A minibinder against the Teredinibacter turnerae DNA/RNA non-specific endonuclease

This site on the DNA/RNA non-specific endonuclease of Teredinibacter turnerae poses a problem of mixed chemistry. Its β-strands carry hydrophobic side chains among acidic and basic ones, so a binder must cover nonpolar surface while accommodating both kinds of charge. All structures and binding outcomes here are computer predictions, not measurements.

Target sequence: MVGKENKKDIQTIDSLNTRDADKIYIVNGRHFYETDSLGRTTKVQAQLEPSPTARSCYQQGLAASCGETADDGGHLIGAQFQGVGARINLVPQDWQLNRGANSPWRAIEQEWAEAIIDGRKVVVDMDVIYPPSGGSRPESFVVCWTVDGVEAGDRSFLNQAGA

Starting binder: MAEPRPFDDENLFDSFQEILREVARRRQIPGLSEEGKDPFVLDDPEVLRELLELMRERAPGRLPRPARRMIARLERLLAALEREERR

The predicted pose of the binder on its target:
């Protein structure tokens, strides 16, 4: 039973986990999450921050349960970049794409982390593509980014191993 | 803070937050933190219209790509909300 103390903090966290339709959620003033008519996160724009934030195993489990049996609750914006550990930032993601030894997703995250360690500003734009049938498991991700305002790369990933 | 920040890549999110706070003040919307750390939800077409108006007024002659994308996403949301109003 949740106590009544810190109701503002509890209500704020709950709003990021409910994901109402047709909204833009702004987190930390630097991470924008857009939902579609079905309440699914479809677009993210974020300035990546260097300090990690806490994960939520519970919310990751809920996100994973909306996908395939072996899916992770994958962060759209990684926790190492202050990506919030709430449902707005979590999707069912193929575990090999998310954390496989040769994951291309991890590779671009490592590139971003290195730029941030070097003191550079990284802005990521991400589209999360869902099947037309209305399922909540993304089919693919389209990611592009700038470093210090200069276009630095883009990648597209199928939500599967080897993407 | 004496002057608005330019709406460019260097200050994109900070400039957006300054504009959002000004819209909130003009419309007497409570609860928007000066630190900008609390989550905020954009779901009011009146707020979005004024926000976009101010963003256009403060935009440099050529907007960098991340700023153009931010504006496009806000415009798409506004269009969706306006369709809801007309039903």
């Amino acid at each position: 039973m949740v106590g009544k103390e810190n109701k503002k903090d509890i209500q704020t966290i709950d709003s990021l986990n409910t994901r109402d339709a047709d909204k833009i959620y702004i987190v930390n003033g630097r991470h924008f999450y857009e939902t579609d008519s079905l309440g699914r996160t479809t677009k993210v724009q974020a300035q990546l921050e260097p300090s990690p934030t806490a994960r939520s195993c519970y919310q990751q489990g809920l996100a994973a349960s909306c996908g395939e049996t072996a899916d992770d609750g994958g962060h759209l914006i990684g926790a190492q970049f202050q990506g919030v550990g709430a449902r707005i930032n979590l999707v069912p993601q193929d575990w090999q794409l998310n954390r496989g030894a040769n994951s291309p997703w991890r590779a671009i995250e490592q590139e971003w982390a290195e730029a941030i360690i070097d003191g550079r500003k990284v802005v990521v734009d991400m589209d999360v593509i869902y099947p037309p049938s209305g399922g909540s498991r993304p089919e693919s991700f389209v990611v592009c980014w700038t470093v210090d305002g200069v276009e630095a790369g883009d990648r597209s990933f199928l939500n599967q191993a080897g993407a | 803070m004496a002057e608005p920040r330019p709406f460019d890549d260097e200050n994109l999110f900070d400039s957006f937050q300054e504009i959002l706070r000004e819209v909130a003040r003009r419309r007497q919307i409570p609860g928007l933190s000066e630190e900008g750390k609390d989550p905020f939800v954009l779901d009011d077409p009146e707020v979005l219209r004024e926000l976009l108006e101010l963003m256009r007024e403060r935009a440099p002659g050529r907007l960098p790509r991340p700023a153009r994308r931010m504006i496009a996403r806000l415009e798409r949301l506004l269009a969706a909300l306006e369709r809801e109003e007309r039903r």

At the start, the binder's first helix sets F13 and F16 against target F32. Its short strand pairs, through F40 and L42, with the backbone of target I26 and I24. Its third helix reaches target acids with R65, R69 and R73. Every swap is in the binder, and each mutant is compared with the template, meaning the best design so far.

1. The first mutant swaps L to F at position 20 and R to H at position 76, and it ranks better. On the third helix, R76 sat beside the like charge of target K43, whereas H76 hydrogen-bonds to target E34. Relief of repulsion may help, but the swaps are not tested separately. In the first helix, L20 grazed target I26 and F20 has no lasting contact. Both swaps enter the template.

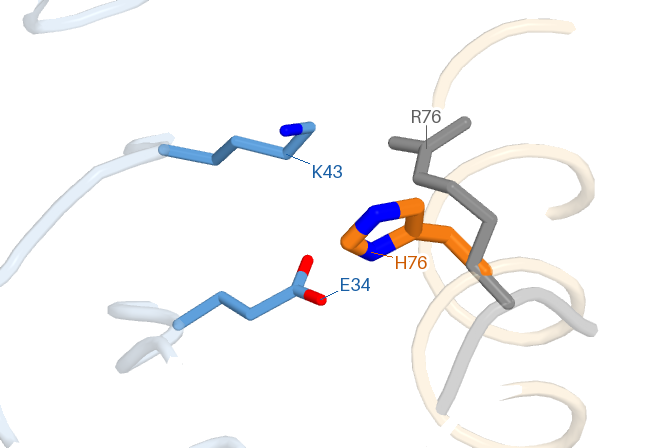
R to H at position 76 near target E34 and K43, with the old side chain gray, the new one orange and target residues blue. These views use one predicted model apiece and draw its polar contacts as dashes; the text counts only contacts that most of the models share.

2. With F to H at position 13 and R to D at position 73, predicted affinity is about unchanged. The histidine ring keeps much of the phenylalanine's footprint and hydrogen-bonds to target Q45. D73 gives up salt bridges to target D125 and D127 and lies near the acidic E34. New hydrogen bonds to the target backbone elsewhere may compensate. The template stays.

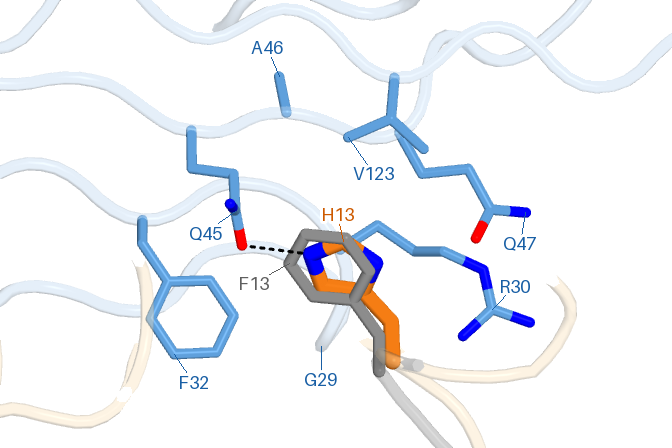
F to H at position 13, with target R30, F32, Q45 and Q47.

3. Swapping L to V at position 12 and R to E at position 73 decreases predicted affinity sharply, and neither is kept. V12 loses a faint first-helix contact with target Q45. E73 forfeits the arginine's salt bridges and approaches target E34. Repulsion is plausible, but aspartate was tolerated here, so the contacts do not explain the size of the drop.

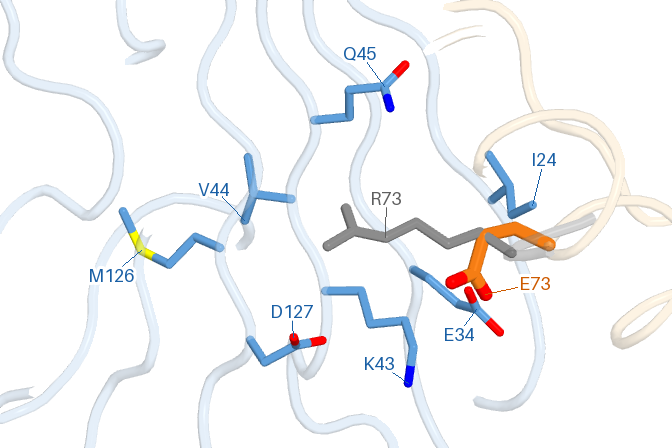
R to E at position 73, with target E34, K43, V44 and D127.

4. The mutant with F to Q at position 16 and D to F at position 43 is expected to be a weaker binder. Q16 trades nonpolar contact with target I26 and F32 for a hydrogen bond to Q45. F43, just past the strand, loses a salt bridge to target K23. The binder also shifts, drawing its F13 away from target R30 and F32. Either swap could be responsible, and both are dropped.

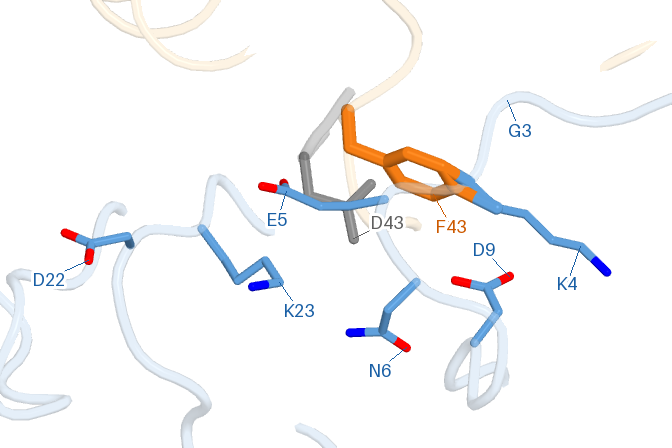
D to F at position 43, with the target's D9, D22 and K23.

5. P to K at position 39 and F to S at position 40 leave the ranking about level, so the template stands. Loop residue 39 still touches target L16. S40 preserves the hydrogen bond to target I26, which joins backbone atoms and needs no aromatic ring.

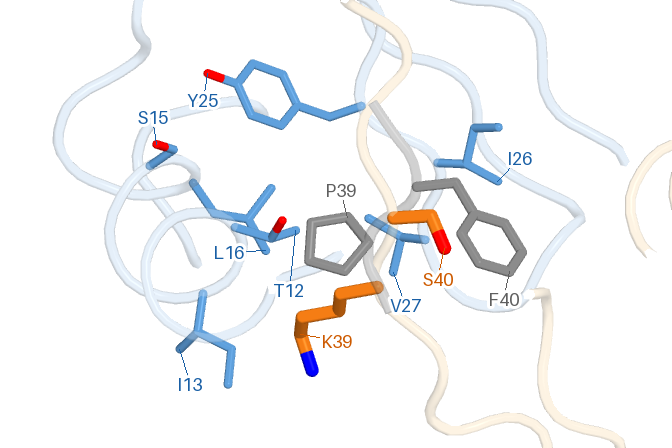
P to K at position 39 and F to S at position 40, with target L16, Y25 and I26.

6. Predicted affinity holds steady after L to F at position 77 and E to K at position 84. On the third helix, F77 extends its reach to target E34, and K84 turns a like-charge encounter with target D22 into a salt bridge. Binder R73 and H76 lose hydrogen bonds, perhaps cancelling any gain. Neither swap is kept.

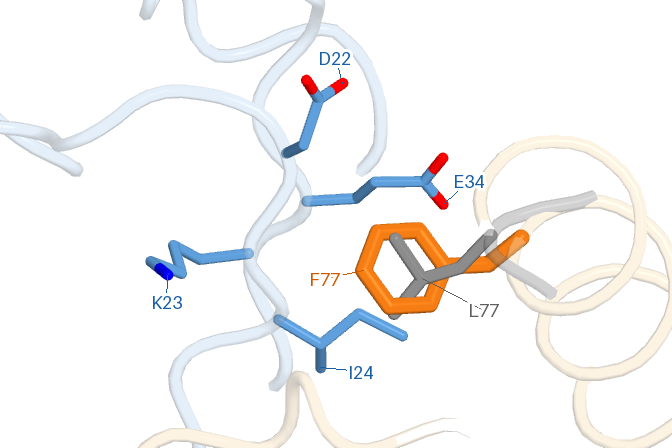
L to F at position 77, with target D22, K23, I24 and E34.

7. A mutant carrying F to T at position 16 and F to I at position 40 ranks about the same and is set aside. The small T16 leaves target I26 and only brushes F32. Binder I40 and F20 now lean on I26, suggesting that neighbours can take over covering this hydrophobic patch.

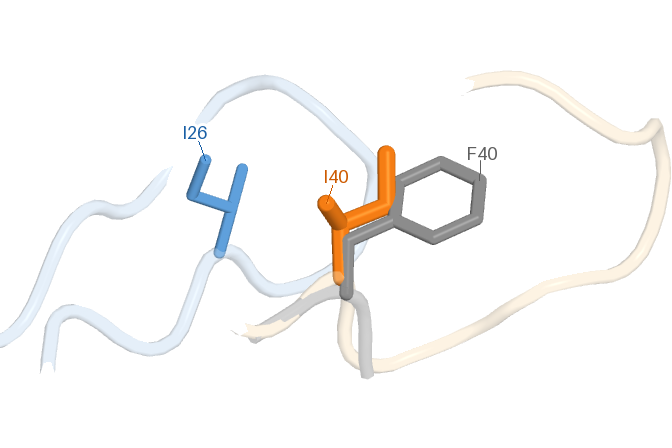
F to I at position 40, with target I26.

8. With P to N at position 39 and P to L at position 66, predicted affinity increases. N39 leaves target L16 for V27 and hydrogen-bonds to the backbone of N28. L66, in the third helix, retains the backbone hydrogen bond to target Q45 and spreads from T146 onto V123 and D125. Both the polar bond and the wider burial could help, though the binder also repositions and its H76 loses the bond to target E34. Both swaps join the template.

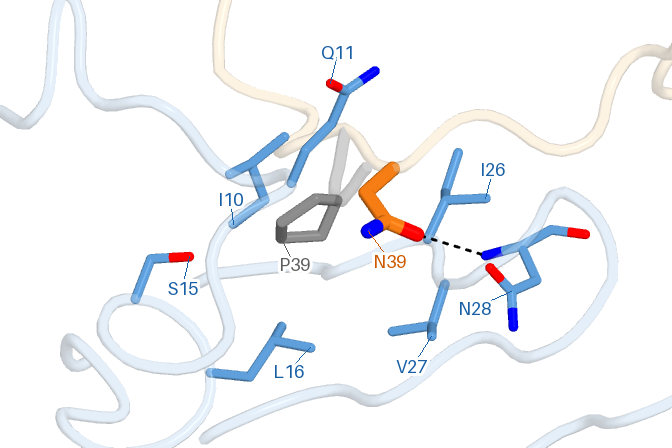
P to N at position 39, with target L16, V27 and N28.

9. D to S at position 38 and L to F at position 74 make little difference to predicted affinity. The loop loses its backbone hydrogen bonds from position 38 to target N28 and G29, while the larger F74 settles against target I24 and F32. Loss and gain may balance, and the template is unchanged.

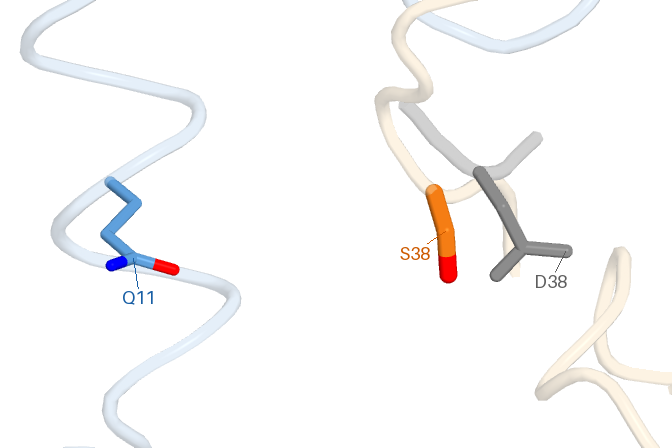
D to S at position 38, with target Q11.

10. Pairing R to D at position 73 with L to E at position 81 gives a similar ranking, and neither is carried forward. D73 again loses target D125 and D127 and sits near E34, but now forms a salt bridge with K43. E81 pairs with target K23, where leucine had no stable contact. The target's lysines seem to offer acids alternative partners.

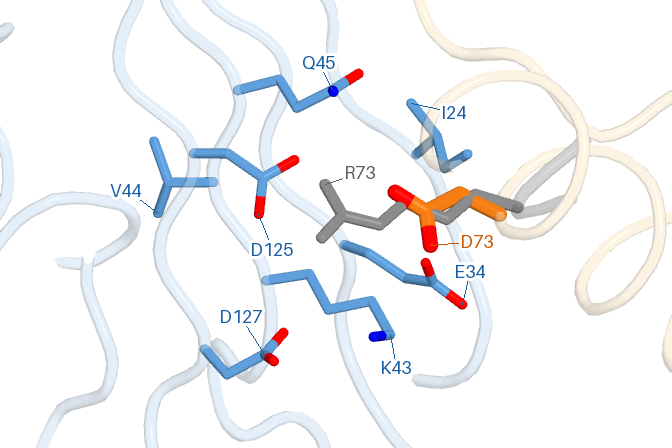
R to D at position 73, with target E34, K43, D125 and D127.

11. After M to K at position 70 and L to M at position 77, the mutant is expected to bind about as well as the template, which stays. K70 still lies against target F32, as lysine's long hydrocarbon stem allows, and hydrogen-bonds to Q45. M77 adds contact with target D22 and K23, while binder Q17 lets go of target G29.

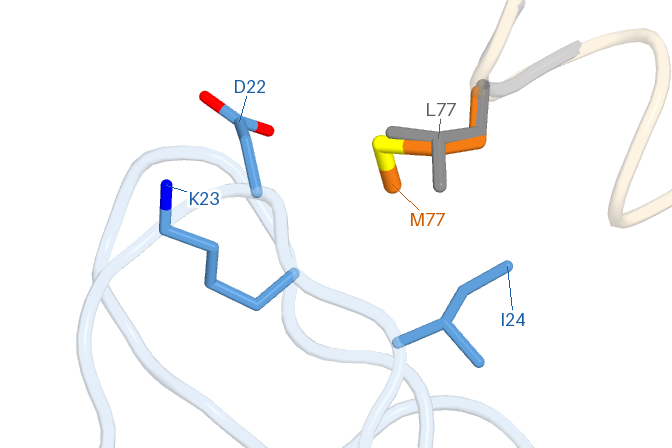
L to M at position 77, with target D22, K23 and I24.

12. F to S at position 13 and V to I at position 41 leave predicted affinity much as it was. Serine abandons the ring's broad footprint and holds only target Q47, with a hydrogen bond. I41 meets target K23 and Y25 as valine did. The contacts do not explain why removing the ring costs so little. Neither swap is adopted.

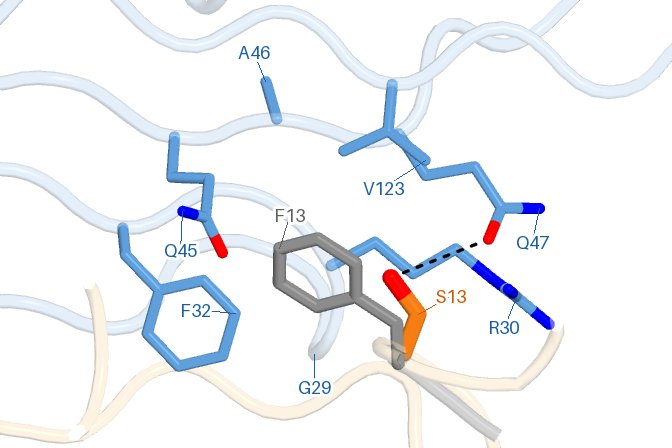
F to S at position 13, with target R30, F32, Q47 and V123.

13. The mutant with H to R at position 76 and L to V at position 77 is expected to be a stronger binder. H76 had only slight contact with target E34, and R76 forms a salt bridge to it. V77 touches target D22, K23 and E34 as well as I24, and binder R73 regains its hydrogen bond to the target V44 backbone. In the starting design R76 sat by target K43, so its value probably depends on its surroundings. Both swaps pass into the template and share the credit.

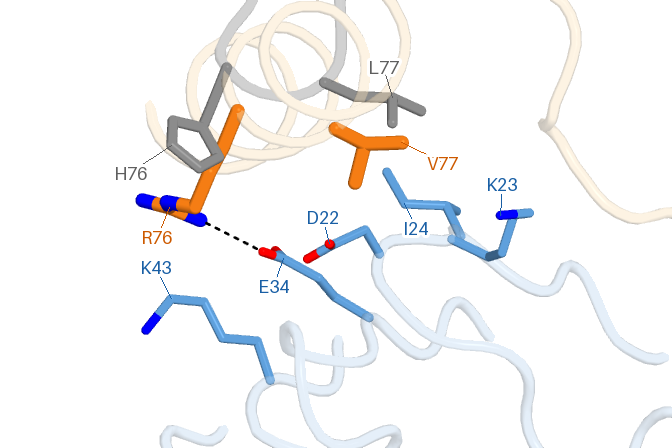
H to R at position 76 and L to V at position 77, with target D22, K23, I24 and E34.

14. The ranking hardly moves with R to F at position 65 and M to K at position 70. F65 stays against target C144 and E151 without the salt bridges to E151 and D154. K70 hydrogen-bonds to target Q45 but leaves F32. Those salt bridges appear dispensable in this pairing, and the template remains.

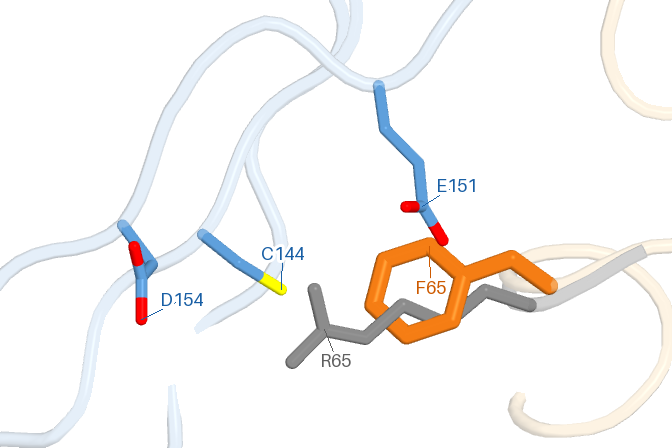
R to F at position 65, with target C144, E151 and D154.

15. Combining L to I at position 42 with R to W at position 65 ranks worse, and both are discarded. I42 keeps the leucine's contacts, while W65 loses the salt bridges and adds target T146. Binder D38 also loses its backbone bond to target N28. Since phenylalanine was tolerated at 65, lost charge alone is an unlikely cause. Tryptophan's bulk or isoleucine's branching may fit poorly.

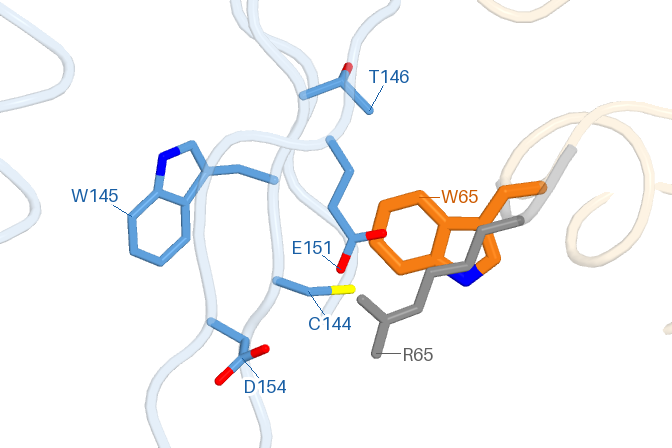
R to W at position 65, with target C144, T146, E151 and D154.

16. D to E at position 43 and R to K at position 73 yield comparable predicted affinity, so the template is retained. Both conserve charge. E43 still rests on target K23, and K73 keeps the salt bridge to target D125, though not the bonds to D127 and V44.

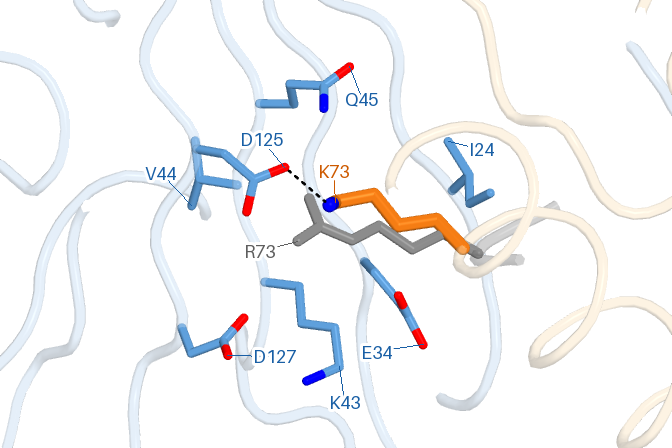
R to K at position 73, with target E34, K43, D125 and D127.

17. With L to Q at position 42 and D to E at position 43, predicted affinity decreases. Q42 maintains the backbone pairing but loses side-chain contact with target I24 and I26. E43 still touches target K23 and was tolerated in the previous mutant, which points to the lost hydrophobic contact as the likelier cause. Neither swap is kept.

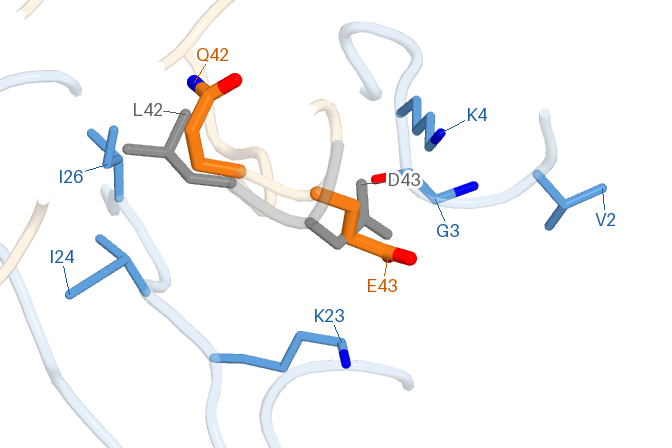
L to Q at position 42 and D to E at position 43, with target K23, I24 and I26.

The best design overall is mutant 13, which ranks far better than the start and has a confidently predicted interface. It carries F20, N39, L66 and V77, with position 76 back to arginine.

Final binder: MAEPRPFDDENLFDSFQEIFREVARRRQIPGLSEEGKDNFVLDDPEVLRELLELMRERAPGRLPRLARRMIARLERVLAALEREERR

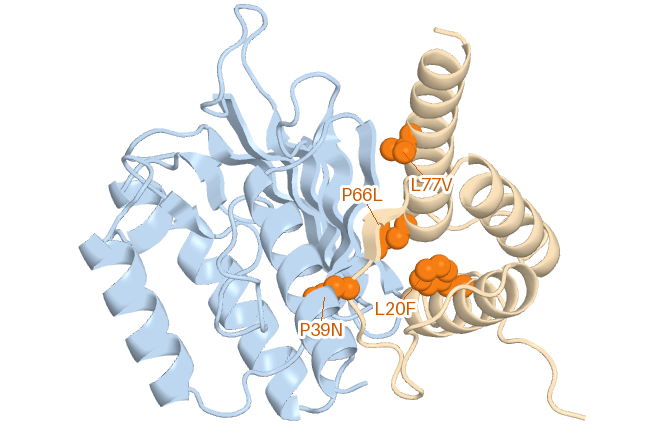
The final complex, with the target pale blue, the binder pale orange and side chains that differ from the start as orange spheres.

The predictions favor a binder whose strand at positions 40 to 42 pairs with the target backbone, with leucine at 42 covering target I24 and I26. They also favor nonpolar cover of target I26 and F32 by binder F16 or its neighbours. Asparagine at 39 with leucine at 66 is favored as a pair, as is valine at 77 with an arginine at 76 that reaches target E34. Binder F13, R65 and R73 make broad contacts, yet each can be replaced in some combination. The swaps to avoid, each seen only alongside another, are glutamine at 42, glutamate at 73 with valine at 12, glutamine at 16 with phenylalanine at 43, and isoleucine at 42 with tryptophan at 65.